The target is a bacterial anti-sigma factor antagonist: MKTTFKEEEKNFVMYFEGRLDTAASAEVEKSMAPLYECSGHDIILDCTALEYISSSGLRLFLGLLKAAKPKGSHVYLRNMNEDLRQVFAMTGFINLFEFI

The starting nanobody, numbered sequentially along its chain, is: EVQLLESGGGEVQPGGSLRLSCAASGFTISGYTMSWYRQAPGKQREWVSTITEDDFEAYAESVKGRFTISRDNAKNTLYLQMSSLRAEDTAVYYCAATDIDRALALYYSGEPYTYWGQGTLVTVKP

A model of the two together, with the target as the first chain:
Amino acid sequence: MKTTFKEEEKNFVMYFEGRLDTAASAEVEKSMAPLYECSGHDIILDCTALEYISSSGLRLFLGLLKAAKPKGSHVYLRNMNEDLRQVFAMTGFINLFEFI
Amino acid sequence: EVQLLESGGGEVQPGGSLRLSCAASGFTISGYTMSWYRQAPGKQREWVSTITEDDFEAYAESVKGRFTISRDNAKNTLYLQMSSLRAEDTAVYYCAATDIDRALALYYSGEPYTYWGQGTLVTVKP
Repeated sequence: MKTTFKEEEKNFVMYFEGRLDTAASAEVEKSMAPLYECSGHDIILDCTALEYISSSGLRLFLGLLKAAKPKGSHVYLRNMNEDLRQVFAMTGFINLFEFI
Repeated sequence: EVQLLESGGGEVQPGGSLRLSCAASGFTISGYTMSWYRQAPGKQREWVSTITEDDFEAYAESVKGRFTISRDNAKNTLYLQMSSLRAEDTAVYYCAATDIDRALALYYSGEPYTYWGQGTLVTVKP
């Protein structure tokens, strides 16, 4: 599991590559720390290379969404494949997130 | 013998208020993502609101500012407070419960994981 953070003019962008399983979640949580300073930016979670997400991974994304809301920052899930979109549908999370 | 039982529906004038309840039995709602859906005659079921196990609330755009989701874990009951009701809010309202951990485990195994109630009718008079 590999993450890459980029700060753009209007967005924080994090790229997720590989499997966000339970074993990876602690390291990914640490790598997500810059996204929590999101006031003045929206957040893009780029899922182009994301292959799998666990319940721990879903809770990481929800935790970020929860922190971003009072700061006025939107969270977008970009390029998520259909299998993972179905995971969000089946867990009831699809309505909580914005997909681009 | 899991059950979700909605109540509190009825007829109301435009601009009125109702509080829906969803009592759960056979499981505890504290570990679940809880949602309200509604289905108007001749339409597909649509999402209304969700409250997560850690109390993050989300609302469909059509109900934001008018509806409030909440739960009482001690009473094992989910609520939907509806205010400023409009004719387009007329529908059967359904409660749903999803365990995220079980949903993911069963999704990869192909088994169902969401519990649904039977619905309660809300009618907003023209």

Every structure and effect on binding described here is computed rather than measured.

Does binding survive T52Q intact? Thr52, in the binder's CDR2 loop, rests against target Leu62. No, predicted binding weakens, so the starting design remains the parent sequence, on which the next variant is built. Gln52 still meets Leu62, and binder Tyr37 gains a hydrogen bond to target Asn95, but binder Asp54 loses its backbone hydrogen bond to target Lys66. The longer side chain may shift the loop.

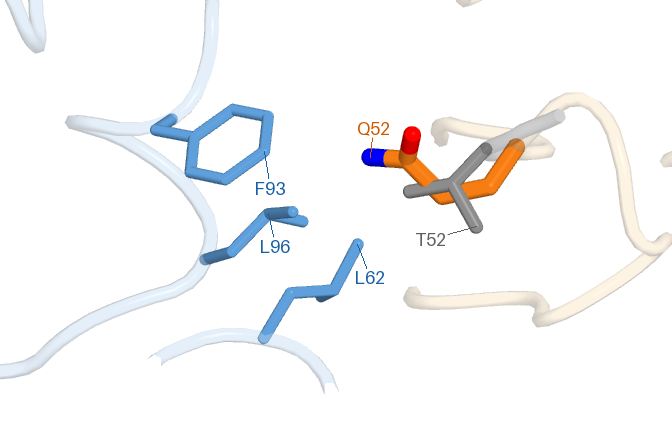
T52Q, with the old side chain in gray, the new one in orange, and target Leu62, Phe93 and Leu96 in blue. The close-ups each come from a single predicted structure, whose polar contacts are dashed; the description keeps to bonds found in a majority of the models.

Is the variant with F56Y and T98I predicted to be the better binder? Binder Phe56 lies against target Leu62, Leu65, Lys66 and Lys69, while Thr98, in CDR3, touches target Thr91. Yes, it is predicted better and becomes the parent sequence. Both new residues keep the same partners. Tyrosine's hydroxyl may suit the lysine-lined edge of the patch, and isoleucine may fit Thr91 more snugly, but neither mutation can be credited alone.

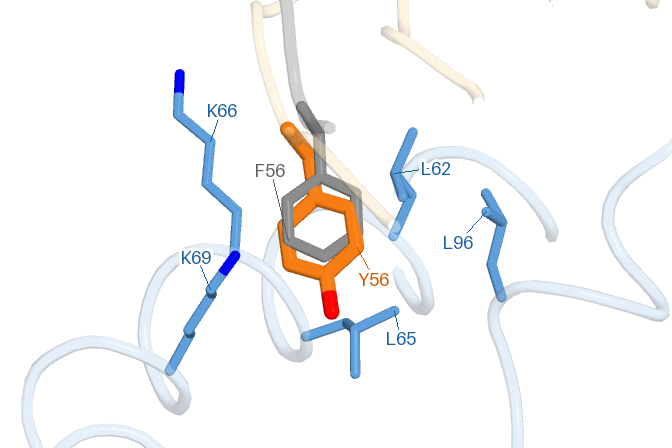
F56Y beside target Leu62, Leu65, Lys66, Lys69 and Leu96.

Is D54L deleterious to binding? Binder Asp54 makes a backbone hydrogen bond to target Lys66. No, it is predicted to be neutral, and the parent sequence stays. Leu54 keeps that bond and reaches target Leu62, which binder Tyr56 stops touching, so one contact may simply replace another.

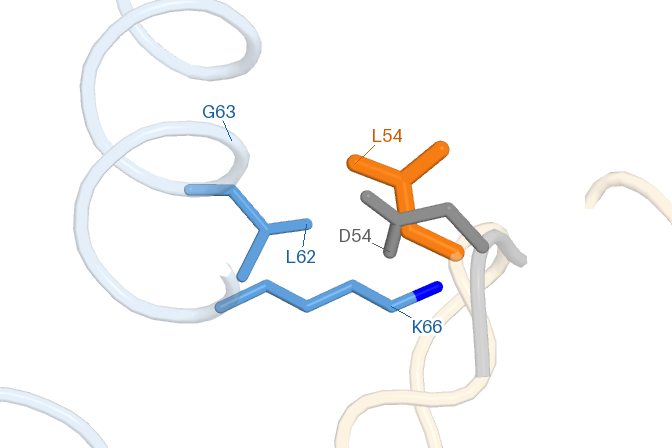
D54L beside target Leu62, Gly63 and Lys66.

Should we expect Y56W with L104Y to boost binding? Binder Tyr56 covers the target's leucine and lysine patch, and Leu104, in CDR3, meets target Ser54, Ser55, Leu58 and Val87. No, expect little change, and neither mutation is kept. Trp56 covers the same patch, while Tyr104 adds contacts with target Met90 and Thr91 and hydrogen bonds to the target backbone at Ile53 and Ser54. Binder Asp54 and Glu57 lose their backbone hydrogen bonds, which may offset the gains.

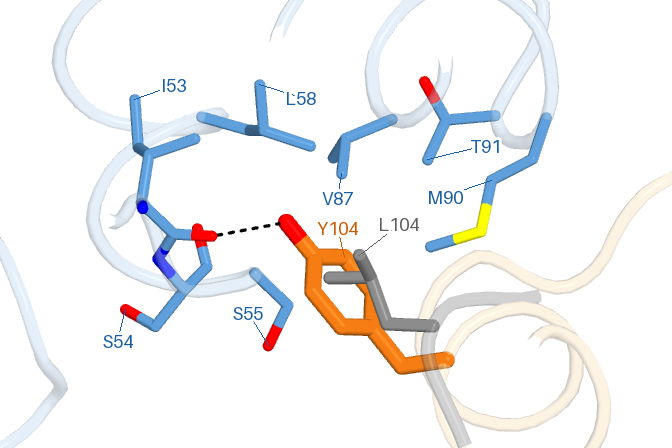
L104Y among target Ile53, Ser54, Ser55, Leu58, Val87, Met90 and Thr91.

Does binding survive D54E intact? This mutation lengthens binder Asp54, the backbone hydrogen bond partner of target Lys66, without changing its charge. No, modelled binding weakens, and Asp54 stays. Glu54 retains the bond, but binder Tyr56 loses touch with target Leu62. Unlike leucine at this position, glutamate supplies no replacement contact, which may explain the difference.

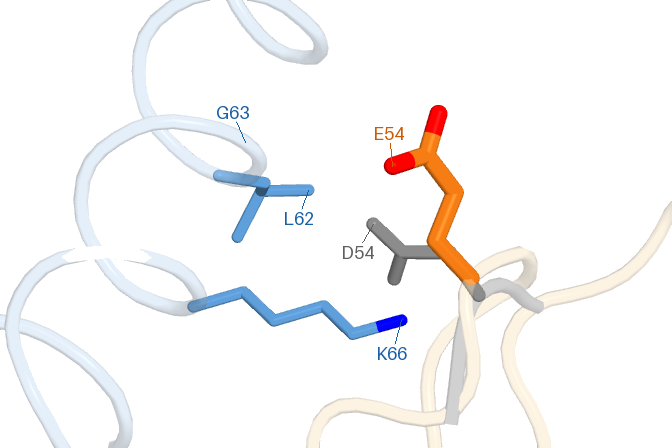
D54E beside target Leu62, Gly63 and Lys66.

Is the D101Q variant predicted to be the better binder? Asp101, in CDR3, forms a hydrogen bond with target Ser55 and a salt bridge with target Arg59. No, it is predicted worse and is set aside. Gln101 only grazes those residues, and neighbouring binder Ile100 loses contact with target Arg59 and Thr91. The short, charged aspartate probably anchors this stretch of the loop.

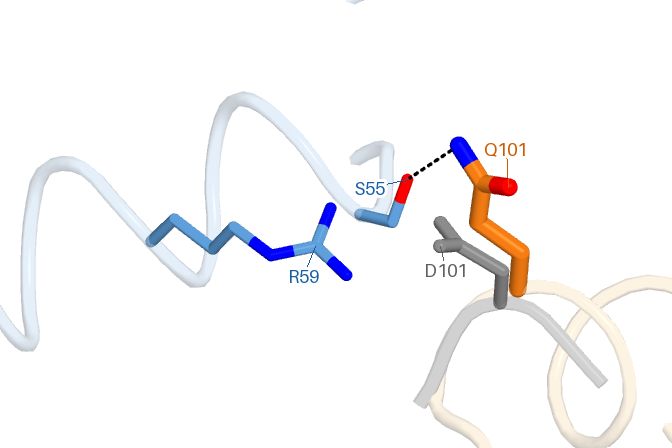
D101Q with target Ser55 and Arg59.

Is T50W deleterious to binding? Thr50, in CDR2, sits against target Leu96. Yes, the predicted loss is large, and Thr50 stays. The variant cannot be placed reliably on the target, so its contacts are unknown. Tryptophan is plausibly too bulky for the space that threonine occupies.

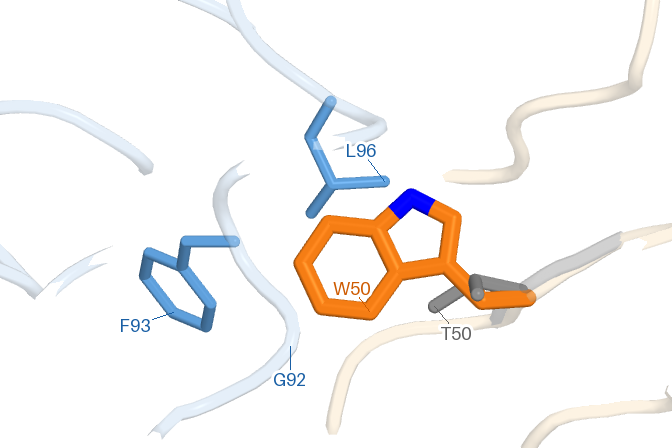
T50W laid onto the parent sequence's pose, with target Gly92, Phe93 and Leu96.

Should we expect E57R with Y113L to boost binding? Glu57, in CDR2, has a backbone hydrogen bond to target Lys69, and Tyr113, in CDR3, leans on target Met90. No, expect about the same binding, so the parent sequence is unchanged. Arg57 keeps the bond despite the reversed charge, as a backbone interaction can. Leu113 scarcely reaches Met90, but new contacts from binder Pro112 to that methionine and from binder Tyr108 to target Tyr52 may compensate.

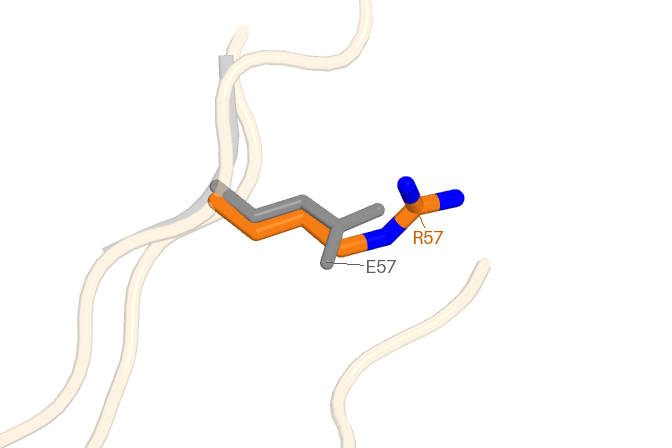
E57R, with no target residue close enough to be drawn.

Does binding survive Y56W with Y113V intact? Binder Tyr56 contacts target Leu62, Leu65, Lys66 and Lys69, and binder Tyr113 contacts target Met90. No, computed binding weakens, and the pair is dropped. Trp56 trades Lys69 for target Leu96, while Val113 still touches Met90. As in the earlier Trp56 variant, binder Asp54 gains a salt bridge to target Lys66, but it and binder Glu57 lose their backbone hydrogen bonds. The larger ring may displace CDR2, though valine could also contribute to the decline.

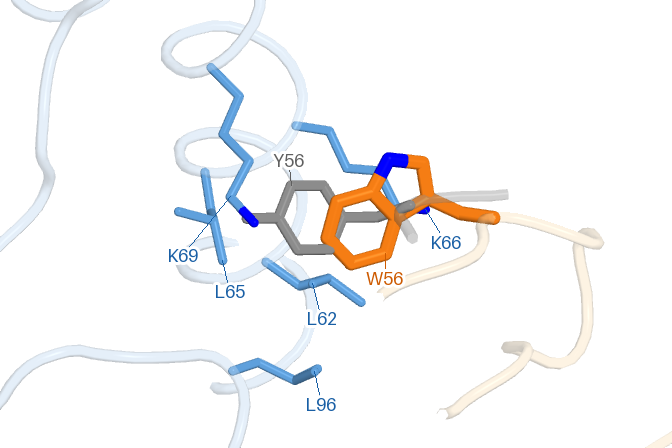
Y56W beside target Leu62, Leu65, Lys66, Lys69 and Leu96.

Is the I98V variant predicted to be the better binder? Binder Ile98 rests on target Thr91. No, it is predicted comparable, and Ile98 stays. Valine makes the same contact, suggesting that isoleucine's extra carbon matters little here.

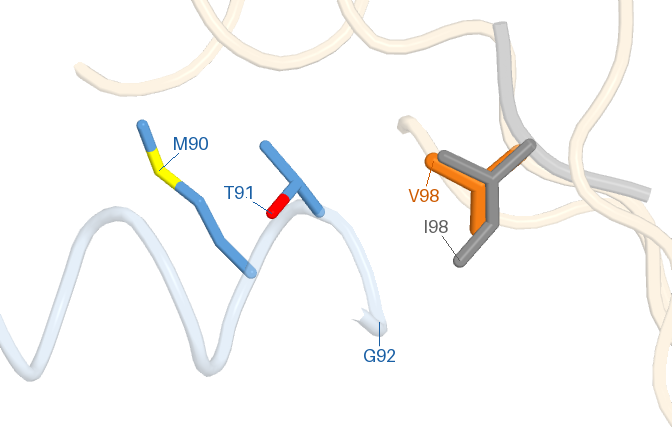
I98V near target Met90, Thr91 and Gly92.

Is Y56E deleterious to binding? The ring of binder Tyr56 spans target Leu62, Leu65, Lys66 and Lys69 along a helix. Yes, predicted binding falls sharply, and Tyr56 stays. Glu56 forms a salt bridge with Lys69 and still touches Leu62 and Lys66, but loses Leu65. A charge pair apparently cannot replace an aromatic ring spread over leucines and the nonpolar stems of lysines.

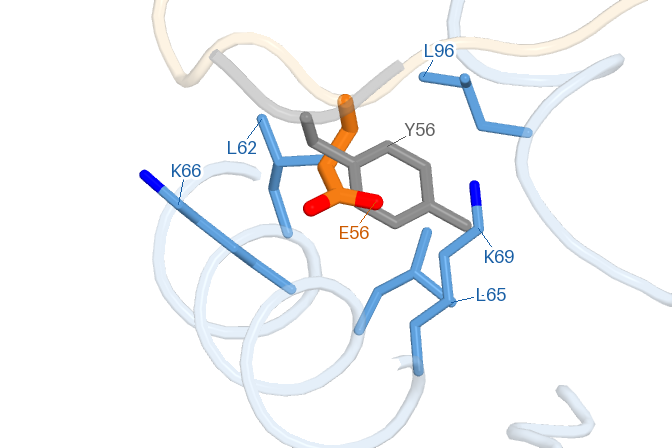
Y56E beside target Leu62, Leu65, Lys66, Lys69 and Leu96.

Should we expect E53Q to boost binding? Glu53, in CDR2, forms a salt bridge with target Arg59. No, expect a decline, so the mutation is not kept. Gln53 hardly meets Arg59, and binder Ile100 loses contact with target Ser55 and Arg59. The likely cost is giving up the salt bridge with nothing in its place.

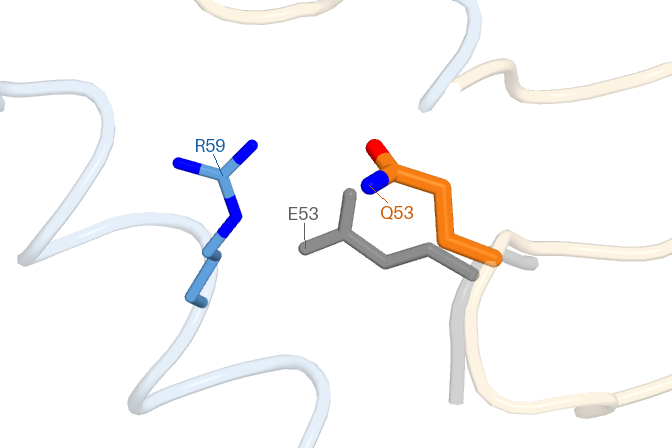
E53Q with target Arg59.

Does binding survive A58V intact? Ala58, in CDR2, only brushes target Leu96. No, predicted binding weakens, and Ala58 stays. Val58 makes fuller contact with Leu96, so the contacts do not explain the decline.

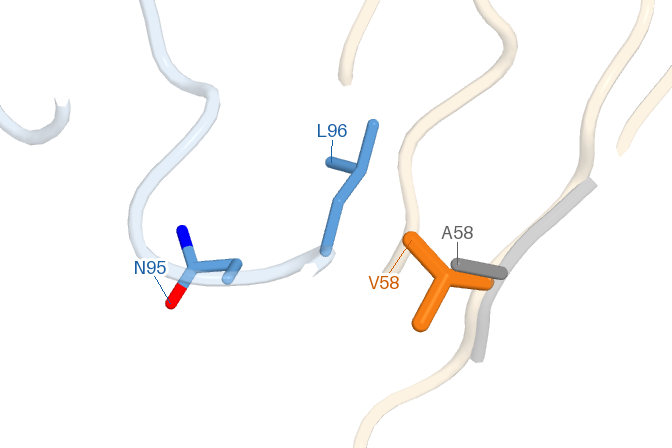
A58V near target Asn95 and Leu96.

Is the variant with A103P and Y107K predicted to be the better binder? In CDR3, Ala103 touches target Thr91, and Tyr107 lies against target Gln86 and Met90. No, it is predicted worse and is set aside. Pro103 keeps its contact, but Lys107 finds no lasting partner, and binder Ile100 and Leu104 both lose target Ser55. Removing the ring, constraining the loop with proline, or both could be responsible.

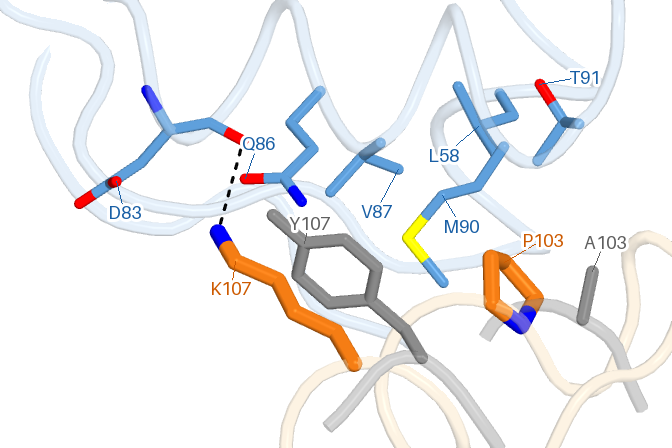
Y107K and A103P with target residues including Gln86, Val87, Met90 and Thr91.

Is E57W deleterious to binding? Binder Glu57 meets target Lys69 through a backbone hydrogen bond. No, it is neutral in the prediction, and the parent sequence stays. Trp57 keeps the bond and also lies against Lys69. Together with the Arg57 variant, this suggests that the backbone matters more here than the side chain.

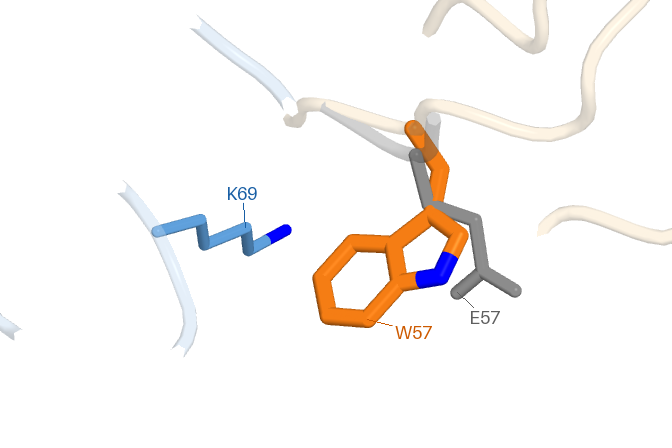
E57W with target Lys69.

Should we expect E53Y to boost binding? Binder Glu53 pairs its charge with target Arg59. Yes, a boost is predicted, and this variant becomes the parent sequence. Tyr53 lies against target Arg59 and Leu62. Elsewhere, binder Tyr107 gains a hydrogen bond to target Gln86, while binder Leu104 loses target Val87. Glutamine and tyrosine both remove the salt bridge, but the ring's broad surface probably more than repays that loss.

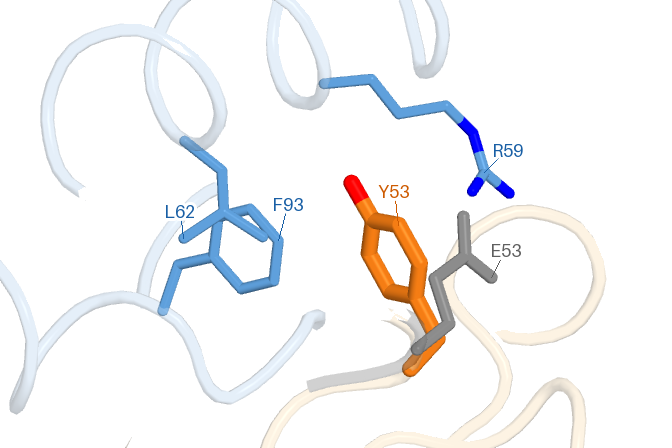
E53Y beside target Arg59, Leu62 and Phe93.

Does binding survive Y108R intact? Tyr108, in CDR3, has no consistent contact with the target. Yes, and predicted binding improves, making this variant the parent sequence. Arg108 only grazes target Tyr52, and binder Leu104 loses a contact with target Met90, so the contacts offer no clear reason for the gain.

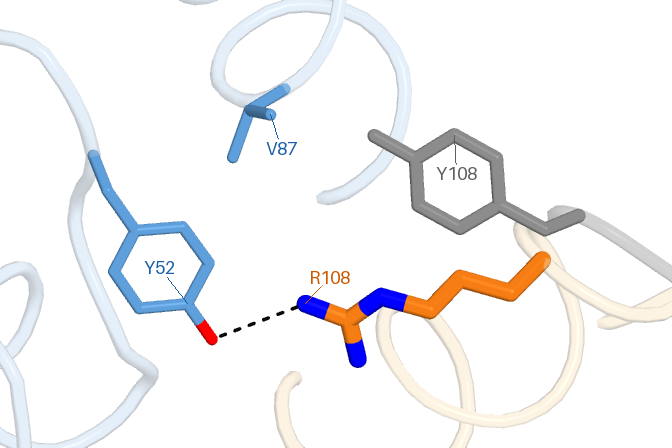
Y108R near target Tyr52 and Val87.

Is the variant with D54S and D101Q predicted to be the better binder? Binder Asp54 has a backbone hydrogen bond to target Lys66, and binder Asp101 bonds to target Ser55 and Arg59. No, it is predicted far worse, and both aspartates stay. No reliable arrangement of the complex emerges. D101Q alone is unfavorable in an earlier parent sequence and probably contributes here, but the share due to D54S is unknown.

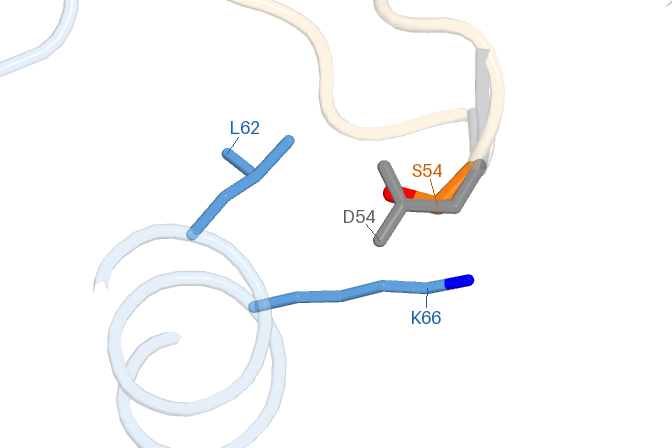
D54S laid onto the parent sequence's pose, with target Leu62 and Lys66.

The best design overall carries E53Y, F56Y, T98I and Y108R. Its interface is modelled with confidence, and it is predicted to bind far better than the starting nanobody.

Its sequence is: EVQLLESGGGEVQPGGSLRLSCAASGFTISGYTMSWYRQAPGKQREWVSTITYDDYEAYAESVKGRFTISRDNAKNTLYLQMSSLRAEDTAVYYCAAIDIDRALALYRSGEPYTYWGQGTLVTVKP

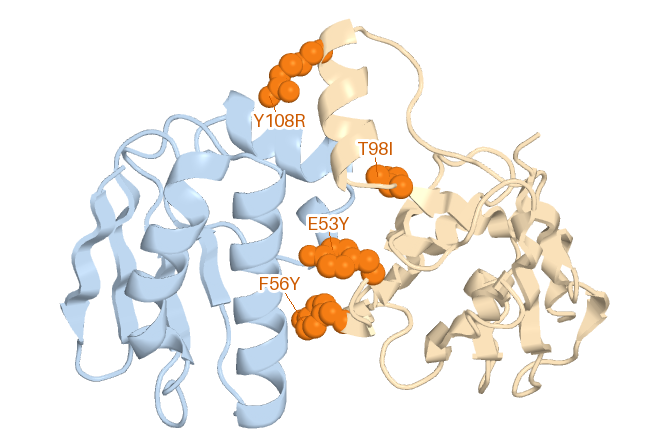
The final complex, with the target in pale blue, the binder in pale orange, and side chains that differ from the start as orange spheres.

Against this target, the predictions favor aromatic side chains in CDR2 along the helical surface from target Arg59 to Lys69. Tyrosine does best among the residues tried at binder position 53, and it also suits position 56. Small residues are preferred nearby: binder Thr52 against target Leu62, and binder Thr50 and Ala58 near target Leu96. Binder positions 54 and 57 supply backbone hydrogen bonds to the target's lysines and accept some quite different side chains, although glutamate at 54 is disfavored.

In CDR3, the predictions favor Asp101 as the partner of target Ser55 and Arg59. Around it, nonpolar binder residues at 98, 100, 103 and 104 cover target Thr91, and binder Tyr107 and Tyr113 meet target Met90. Arginine is preferred to tyrosine at binder position 108, for reasons that remain unclear. The binder changes to avoid are added bulk at 50, 52 or 58, an acid in place of the ring at 56, and glutamine at 53 or 101, which gives up a salt bridge to target Arg59 without adding any packing.